The target was a DUF3862 domain-containing protein from Agathobaculum faecis, possibly a single domain of it. Its site was a largely acidic surface formed by a short helix and the surrounding loops and strands. The binder was an antibody Fv, numbered sequentially along each chain.

Target sequence: MIIWLLWTSFSPFSSNIKDDGLVTLSEYNSIQNGMTYSEVIDIFGSDGENLSSVTIGDEQYHTEIYSWDGNGSLGANCNITFQGGKVVAKAQIGLE

Starting design: VH: QVQLQQSRAELARPGASVKMSCKASGYNFKHWSIQWVKQRPGQALEWIGYISPRSGNTKNNQKFKDKATLTADKSSSTAYMQLSSLTSDDSAVYYCARRIYGFGYWGQGTTLTVSS VL: DIVLTQSPAILSVTPGDSVSLSCRASQSIGSHLHWYQQRSHESPRLLITYASKLLSGIPSRFSGNGSGTDFTLNINSVETEDFGMYFCQQIDLLITTFGGGTKLEIK

In silico complex, binder last:
Amino acid sequence: MIIWLLWTSFSPFSSNIKDDGLVTLSEYNSIQNGMTYSEVIDIFGSDGENLSSVTIGDEQYHTEIYSWDGNGSLGANCNITFQGGKVVAKAQIGLE
Amino acid sequence: QVQLQQSRAELARPGASVKMSCKASGYNFKHWSIQWVKQRPGQALEWIGYISPRSGNTKNNQKFKDKATLTADKSSSTAYMQLSSLTSDDSAVYYCARRIYGFGYWGQGTTLTVSS
Amino acid sequence: DIVLTQSPAILSVTPGDSVSLSCRASQSIGSHLHWYQQRSHESPRLLITYASKLLSGIPSRFSGNGSGTDFTLNINSVETEDFGMYFCQQIDLLITTFGGGTKLEIK
Repeated sequence: MIIWLLWTSFSPFSSNIKDDGLVTLSEYNSIQNGMTYSEVIDIFGSDGENLSSVTIGDEQYHTEIYSWDGNGSLGANCNITFQGGKVVAKAQIGLE
Repeated sequence: QVQLQQSRAELARPGASVKMSCKASGYNFKHWSIQWVKQRPGQALEWIGYISPRSGNTKNNQKFKDKATLTADKSSSTAYMQLSSLTSDDSAVYYCARRIYGFGYWGQGTTLTVSS
Repeated sequence: DIVLTQSPAILSVTPGDSVSLSCRASQSIGSHLHWYQQRSHESPRLLITYASKLLSGIPSRFSGNGSGTDFTLNINSVETEDFGMYFCQQIDLLITTFGGGTKLEIK
């Protein structure tokens, strides 16, 4: 339910299309568990950089971590962890 | 005014290689992957792969693993695809695209004709 | 390996008719399906994202629905500029699959 509200706020016709790809704190805070990578990059306005990728056992436990540069303090960034293609964790430092 | 401007049509002989380009403008090139798509005349779209300009990382459809080599030059905001060991099956239009809400922006296509 | 099957392959209609184009996924893809139009001698154009979200500038006679495995693109009152190819697409962990396409042609 909350994913739909946030997703419609970032619809394709918004000016976010010309975003410089730096993640804002507002964009980071809108990321919810269960979102897919596609939904995350459509909100952030950029692809992430893969930091790690591992599968232990079943594909549903396939785990990937992606990083984005952030808007804010020097070196601001965030990481999003996906398991089975869905957000399961996030972390940030310095985003504004 | 995002634009993806692709290089001119190519004519090549079997066994040769060609390298085509996709120049991006109107957005920050390094932050978005460039996708490559093949379309033979009257046929469906086939995904070839992508390149992340930020890292240089690529992923190819297994069908194109040994056929297509993807590179990018951040300083010129240009992505490249090299096709090797050409056969008549490689004759097609090749598109580049930027992924946003699916493939939101497409180049005009580069036509490759492979003939003896 | 996700396969998208579009039907029918060819759909012949008269302007003013309303039509539905089908796309079926070999396994559930949620709502992660996108629709494209390709007019003769043109690049594909994104019409609908995430199964049902119409892109800005696309006429409201286009709509999409479905989730899971069965998806539909609807065109109410087909206009002459609507003839061409229609493709569905899914993206799974950066891997893209296209359907085989439906040709919408004038009867």

All structures and outcomes here were computed predictions, and none was measured in a laboratory.

In the starting design, the first baseline, heavy-chain CDR-H1 lay along target Asp20 and Gly45 to Asp47. CDR-H3 and light-chain Tyr50 met the target helix from Ser38 to Asp42.

Heavy-chain H31D/Y101M with light-chain Y50T was predicted to cause a large loss of binding. No reliable pose emerged. His31 had touched target Asp20, and both tyrosines had packed against and hydrogen-bonded to target Asp42. Losing those rings or adding a carboxylate near Asp20 could each have been responsible.

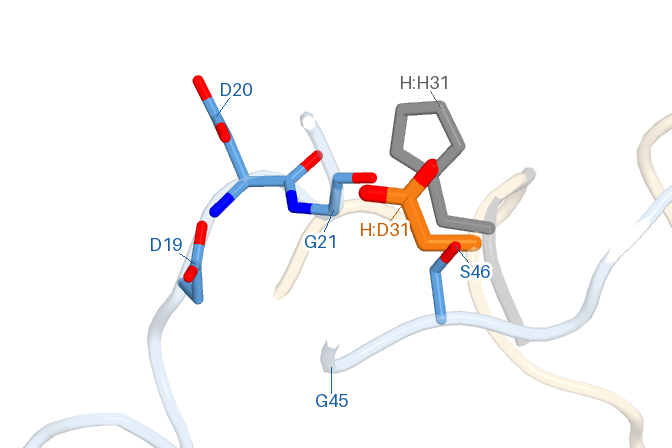
Heavy-chain H31D overlaid on the earlier pose near target Asp19, Asp20 and Ser46, with the old side chain gray, the new one orange and target residues blue. In every panel, a dashed line is a polar contact in that particular model; the discussion ignores those that don't recur across predictions.

The mutant combining heavy-chain Y101R with light-chain T49I/I91Y was modelled to bind far less strongly than the baseline. Its placement was uncertain. Light-chain Thr49 and Ile91 had only grazed the target, whereas Tyr101 had rested on target Pro12 and Asp42. Its removal was a plausible cause, as was crowding by the larger light-chain residues.

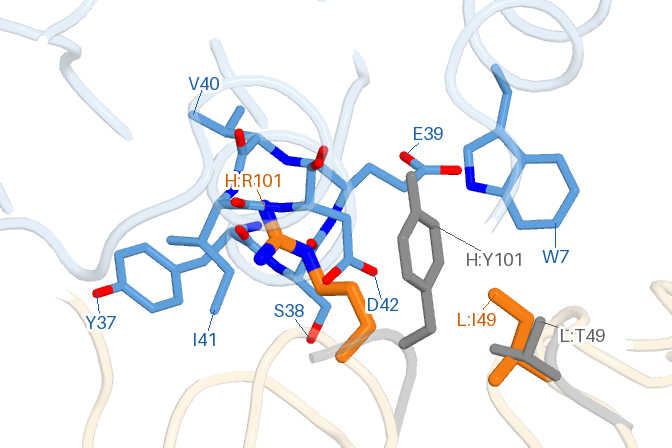
Heavy-chain Y101R and light-chain T49I overlaid on the earlier pose near target Trp7, Ser38 and Asp42.

With light-chain K53Y/I91S/L94F, predicted binding stayed about the same. Tyr53 kept the lysine's contact with target Trp7 and added Trp4, and the backbone of Ser91 hydrogen-bonded to target Ser38. Phe94 reached beyond target Tyr37 to Glu64 and Tyr66. The extra contacts brought no net benefit, and the mutations were dropped.

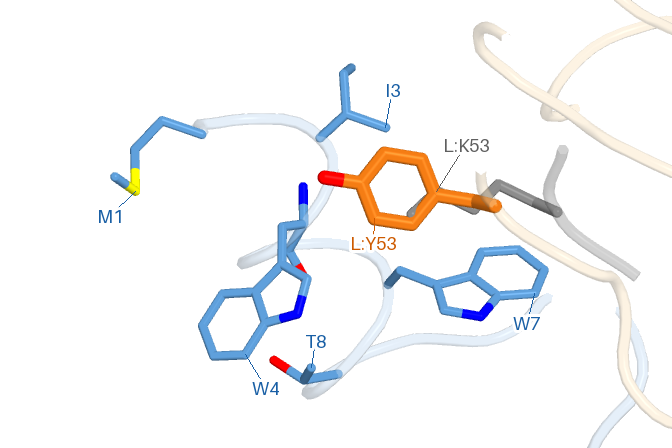
Light-chain K53Y beside target Trp4 and Trp7.

Heavy-chain R54K with light-chain K53W gave a binder expected to be about as tight as the baseline. Lys54 preserved the salt bridge to target Asp69, suggesting that either positive side chain could serve. Trp53 lay against target Trp4 instead of Trp7. Neither mutation was kept from this mutant.

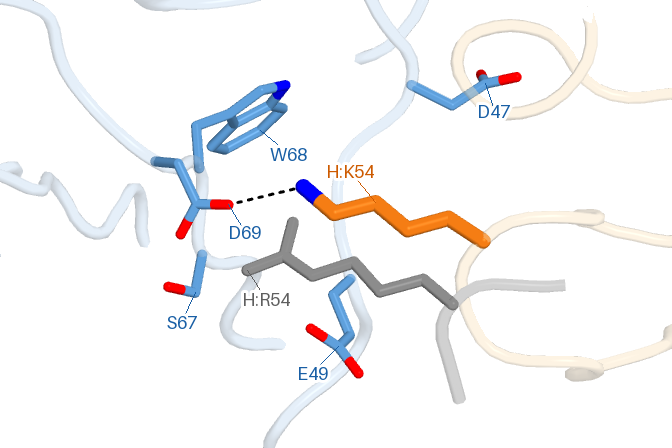
Heavy-chain R54K near target Asp47, Glu49 and Asp69.

Taking on light-chain Y50H/S52R/I91K led to a large predicted loss of binding. The model could not settle on a pose. Tyr50 had hydrogen-bonded to target Asp42 and the backbone of Ser38 and Glu39, a span the shorter histidine might not cover. The positive charges, introduced at positions with little or no contact, could also have contributed.

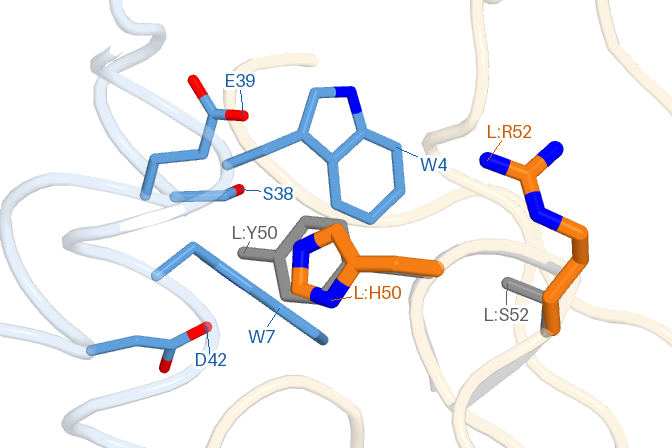
Light-chain Y50H/S52R overlaid on the earlier pose near target Trp7, Glu39 and Asp42.

The heavy-chain N28R/R54Y/Y101V mutant was computed to bind less strongly than the baseline. It too lacked a dependable pose. Asn28 had only brushed target Asp20, but the other mutations removed the charge paired with target Asp69 and the ring lying on Asp42. Their effects could not be separated.

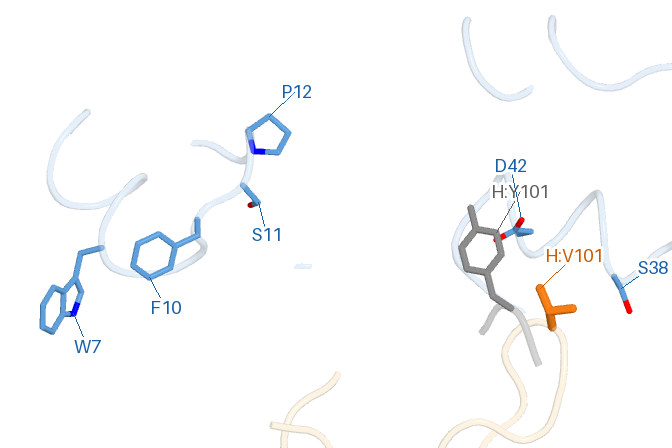
Heavy-chain Y101V near target Pro12 and Asp42.

With light-chain S56A, modelled binding was essentially unchanged. Serine had skimmed target Phe13 and alanine skimmed Ser11, so the hydroxyl apparently mattered little at this edge of the interface. The baseline stood.

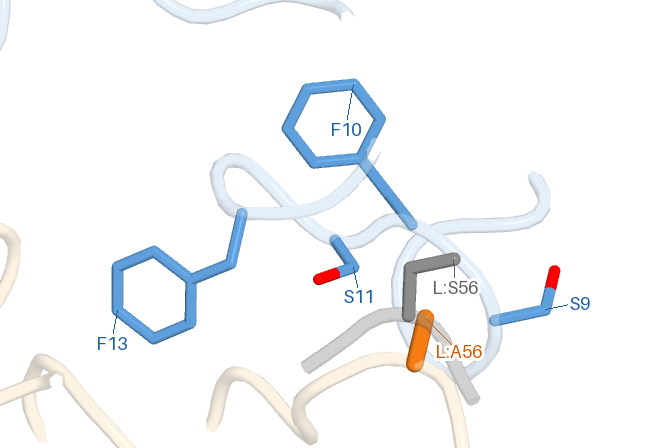
Light-chain S56A near target Ser11 and Phe13.

Heavy-chain Y101R/Y105I produced a binder predicted to be far looser than the baseline. No trustworthy pose was found. Tyr105 had made no steady target contact, so suspicion again fell on Tyr101, although an effect on the loop's shape remained possible. Arginine seemed a poor substitute for that ring, even beside an aspartate.

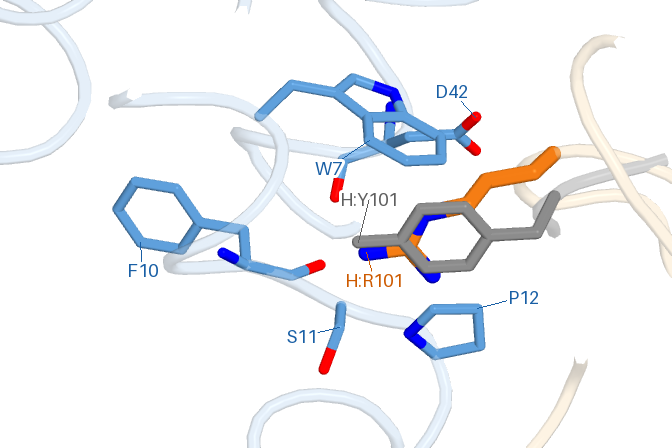
Heavy-chain Y101R overlaid on the earlier pose near target Pro12 and Asp42.

Introducing heavy-chain I100R brought a large predicted improvement in binding. Isoleucine had simply packed against target Ile17. Arginine formed a salt bridge with target Asp19, hydrogen-bonded to the Asp42 backbone and lay against Asp42 and Gly45, while neighbouring Tyr101 gave up its bond to that backbone. A long, positive hydrogen-bond donor appeared well suited to this acidic spot. The mutant became the baseline.

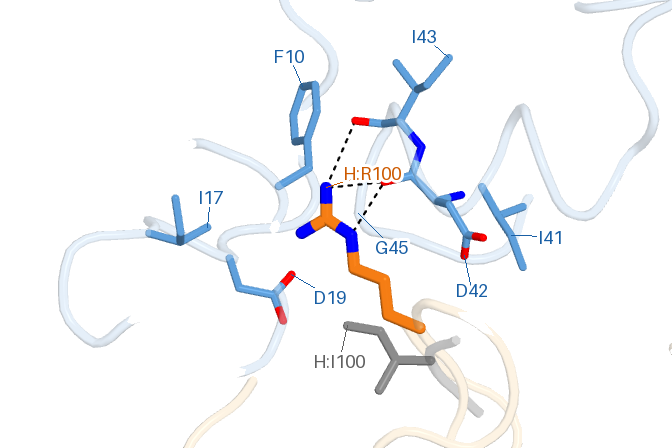
Heavy-chain I100R among target Ile17, Asp19, Asp42 and Gly45.

The mutant pairing heavy-chain H31G with light-chain H32D was modelled to bind more strongly than the baseline. Gly31 shed the histidine's contacts with target Asp20, Gly21 and Ser46 but kept the backbone-to-backbone hydrogen bond with Asp47. Light-chain Asp32 bonded to target Ser38, where histidine had engaged Thr36 and Glu39. Elsewhere, heavy-chain Ser52 and Ser55 reached target Glu49, and Arg100 bonded to the backbone of target Lys18. Smaller side chains may have let the loops seat better, though neither mutation was tested alone. Both were carried forward.

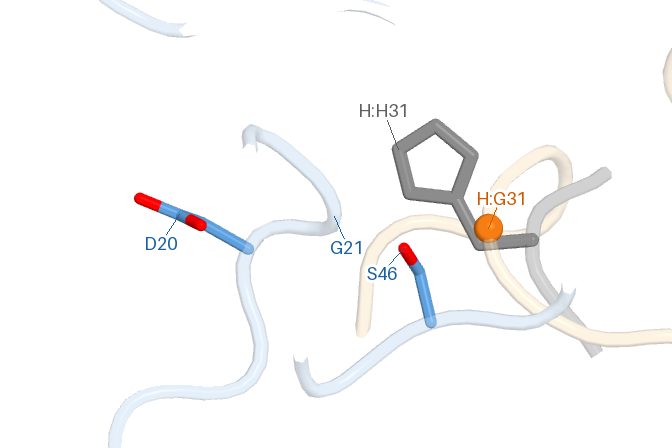
Heavy-chain H31G beside target Asp20, Gly21 and Ser46.

With heavy-chain R54K/S55N and light-chain D92Y, predicted binding went up. Asp92 had lacked a steady partner, whereas Tyr92 lay on target Gly84 and Gly85 and hydrogen-bonded to Glu59 and the Gly85 backbone. Glycines leave backbone exposed, which can suit a flat ring. Lys54 retained the bridge to target Asp69. The pose shifted, and heavy-chain Ser52, Asn57 and position 55 lost their hydrogen bonds to target Glu49, while light-chain Asp32 gained one to Thr36. Tyr92 was a plausible but unproven source of the gain, and all three mutations entered the baseline.

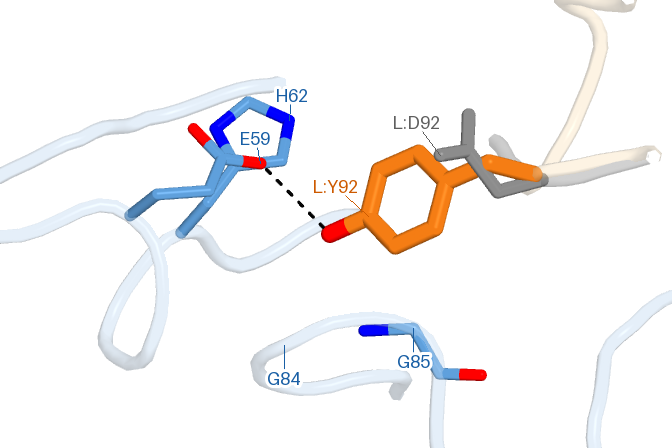
Light-chain D92Y near target Glu59, Gly84 and Gly85.

Light-chain L93M yielded a binder expected to be about as tight as the baseline. Methionine kept leucine's packing against target Glu64, Phe82 and Gly85 and extended to Tyr37 and Tyr66. Heavy-chain Asn55 gained a bond to target Glu49, while light-chain Asp32 lost its bond to Thr36. Either hydrophobic side chain seemed adequate, and leucine stayed.

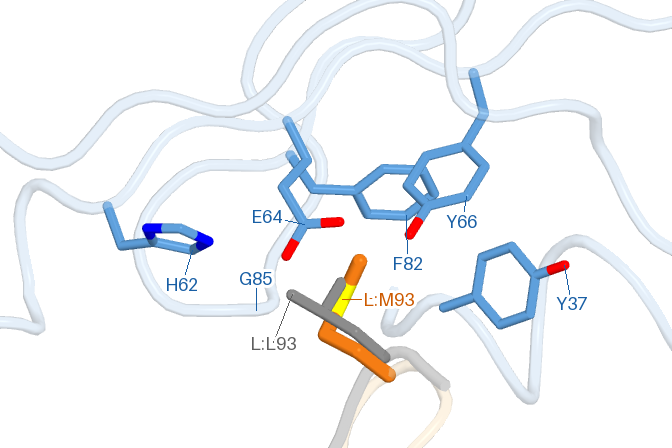
Light-chain L93M among target Tyr37, Glu64, Tyr66 and Phe82.

Adopting heavy-chain R99L with light-chain S56R/L94G caused a large predicted loss of binding. Leu99 still touched target Ile41 but lacked arginine's hydrogen bond to Ser38 and packing on Tyr37. Gly94 gave up most of leucine's contact with target Tyr37 and Tyr66, and Arg56 only brushed Phe13. The pose moved and heavy-chain Arg100 came away from target Asp42. New contacts, including a salt bridge from heavy-chain Lys59 to target Glu64, apparently did not compensate.

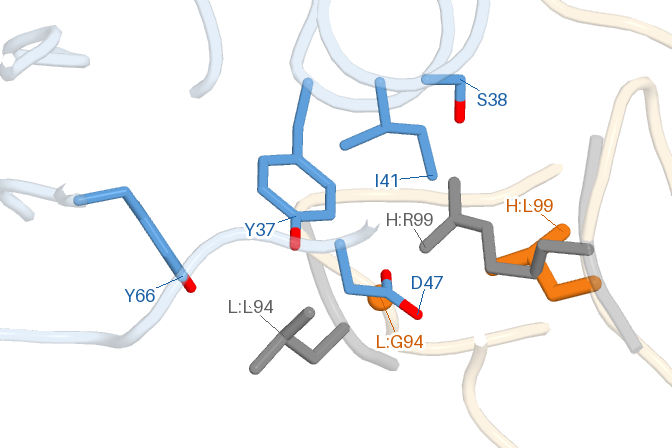
Heavy-chain R99L and light-chain L94G near target Tyr37, Ser38, Ile41 and Tyr66.

The heavy-chain N55L/Y101S mutant was computed to bind far less strongly than the baseline. Leu55 packed against target Glu49, which asparagine had hardly reached. Ser101 could still hydrogen-bond to target Asp42, but lost tyrosine's packing there and its bond to the backbone of target Leu5. The pose shifted, and Arg100 also stopped packing on Asp42. A hydroxyl without the ring seemed insufficient, though Leu55 may have shared responsibility.

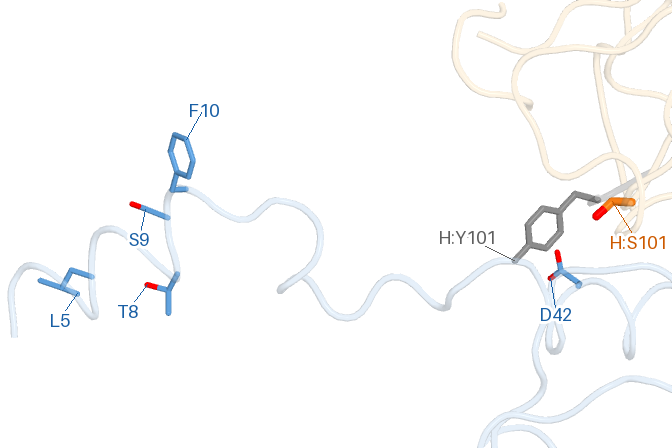
Heavy-chain Y101S near target Leu5 and Asp42.

With heavy-chain R99Y, predicted binding fell sharply. Arginine had lain against target Tyr37 and Ile41 and bonded to Ser38. Tyrosine kept Ile41 and bonded to Asp42 and the Ser38 backbone, but the pose shifted. Arg100 lost its hold on target Asp42, and light-chain Asp32 its bond to Thr36. As with leucine, an uncharged replacement came with a disturbed Arg100, suggesting that Arg99 helped position the loop.

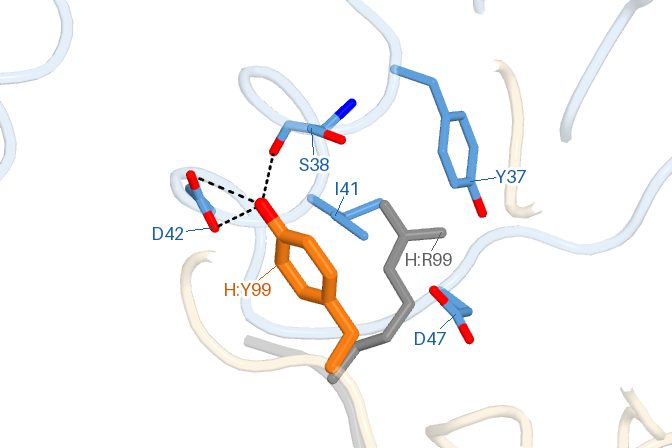
Heavy-chain R99Y near target Tyr37, Ser38, Ile41 and Asp42.

The best design overall carried heavy-chain H31G/R54K/S55N/I100R and light-chain H32D/D92Y. It was predicted to bind far better than the start, with a confidently modelled interface.

Final design: VH: QVQLQQSRAELARPGASVKMSCKASGYNFKGWSIQWVKQRPGQALEWIGYISPKNGNTKNNQKFKDKATLTADKSSSTAYMQLSSLTSDDSAVYYCARRRYGFGYWGQGTTLTVSS VL: DIVLTQSPAILSVTPGDSVSLSCRASQSIGSDLHWYQQRSHESPRLLITYASKLLSGIPSRFSGNGSGTDFTLNINSVETEDFGMYFCQQIYLLITTFGGGTKLEIK

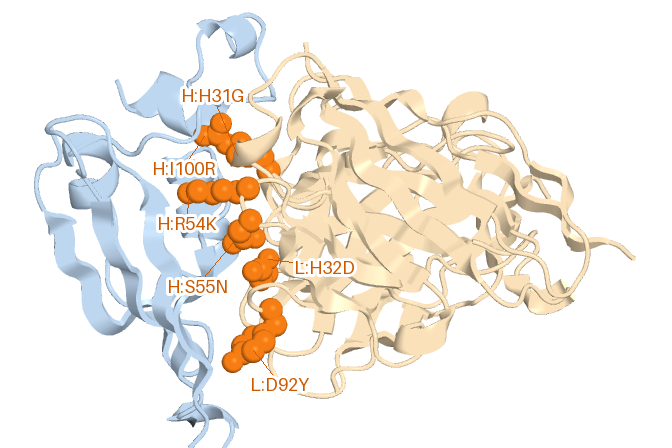
The final complex, with the target pale blue, the binder pale orange and side chains that differ from the start as orange spheres.

For this target, the predictions favored a heavy-chain core of Arg99, Arg100 and Tyr101, with Arg99 on target Tyr37, Ser38 and Ile41, Arg100 linking Asp19 to Asp42, and Tyr101 covering Asp42. The evidence was clearest for the arginines, whose positions were each mutated alone. Light-chain Tyr50 completed the hold on the helix, and heavy-chain Trp32, never varied, lay along target Gly45 to Asp47.

Around that core, the favored design had glycine at heavy-chain 31 and a positive side chain at heavy-chain 54 for target Asp69. On the light chain it had a short hydrogen-bond acceptor at 32, tyrosine at 92 over the target's glycines, and hydrophobic residues at 93 and 94. Light-chain 53 and 56 offered no gain in the mutants tried. The predictions argued against replacing heavy-chain Arg99 or Tyr101 or light-chain Tyr50, although the tyrosines were only changed alongside other residues. They also gave no support to adding positive charge indiscriminately, or to adding contacts at the expense of those around target Asp42.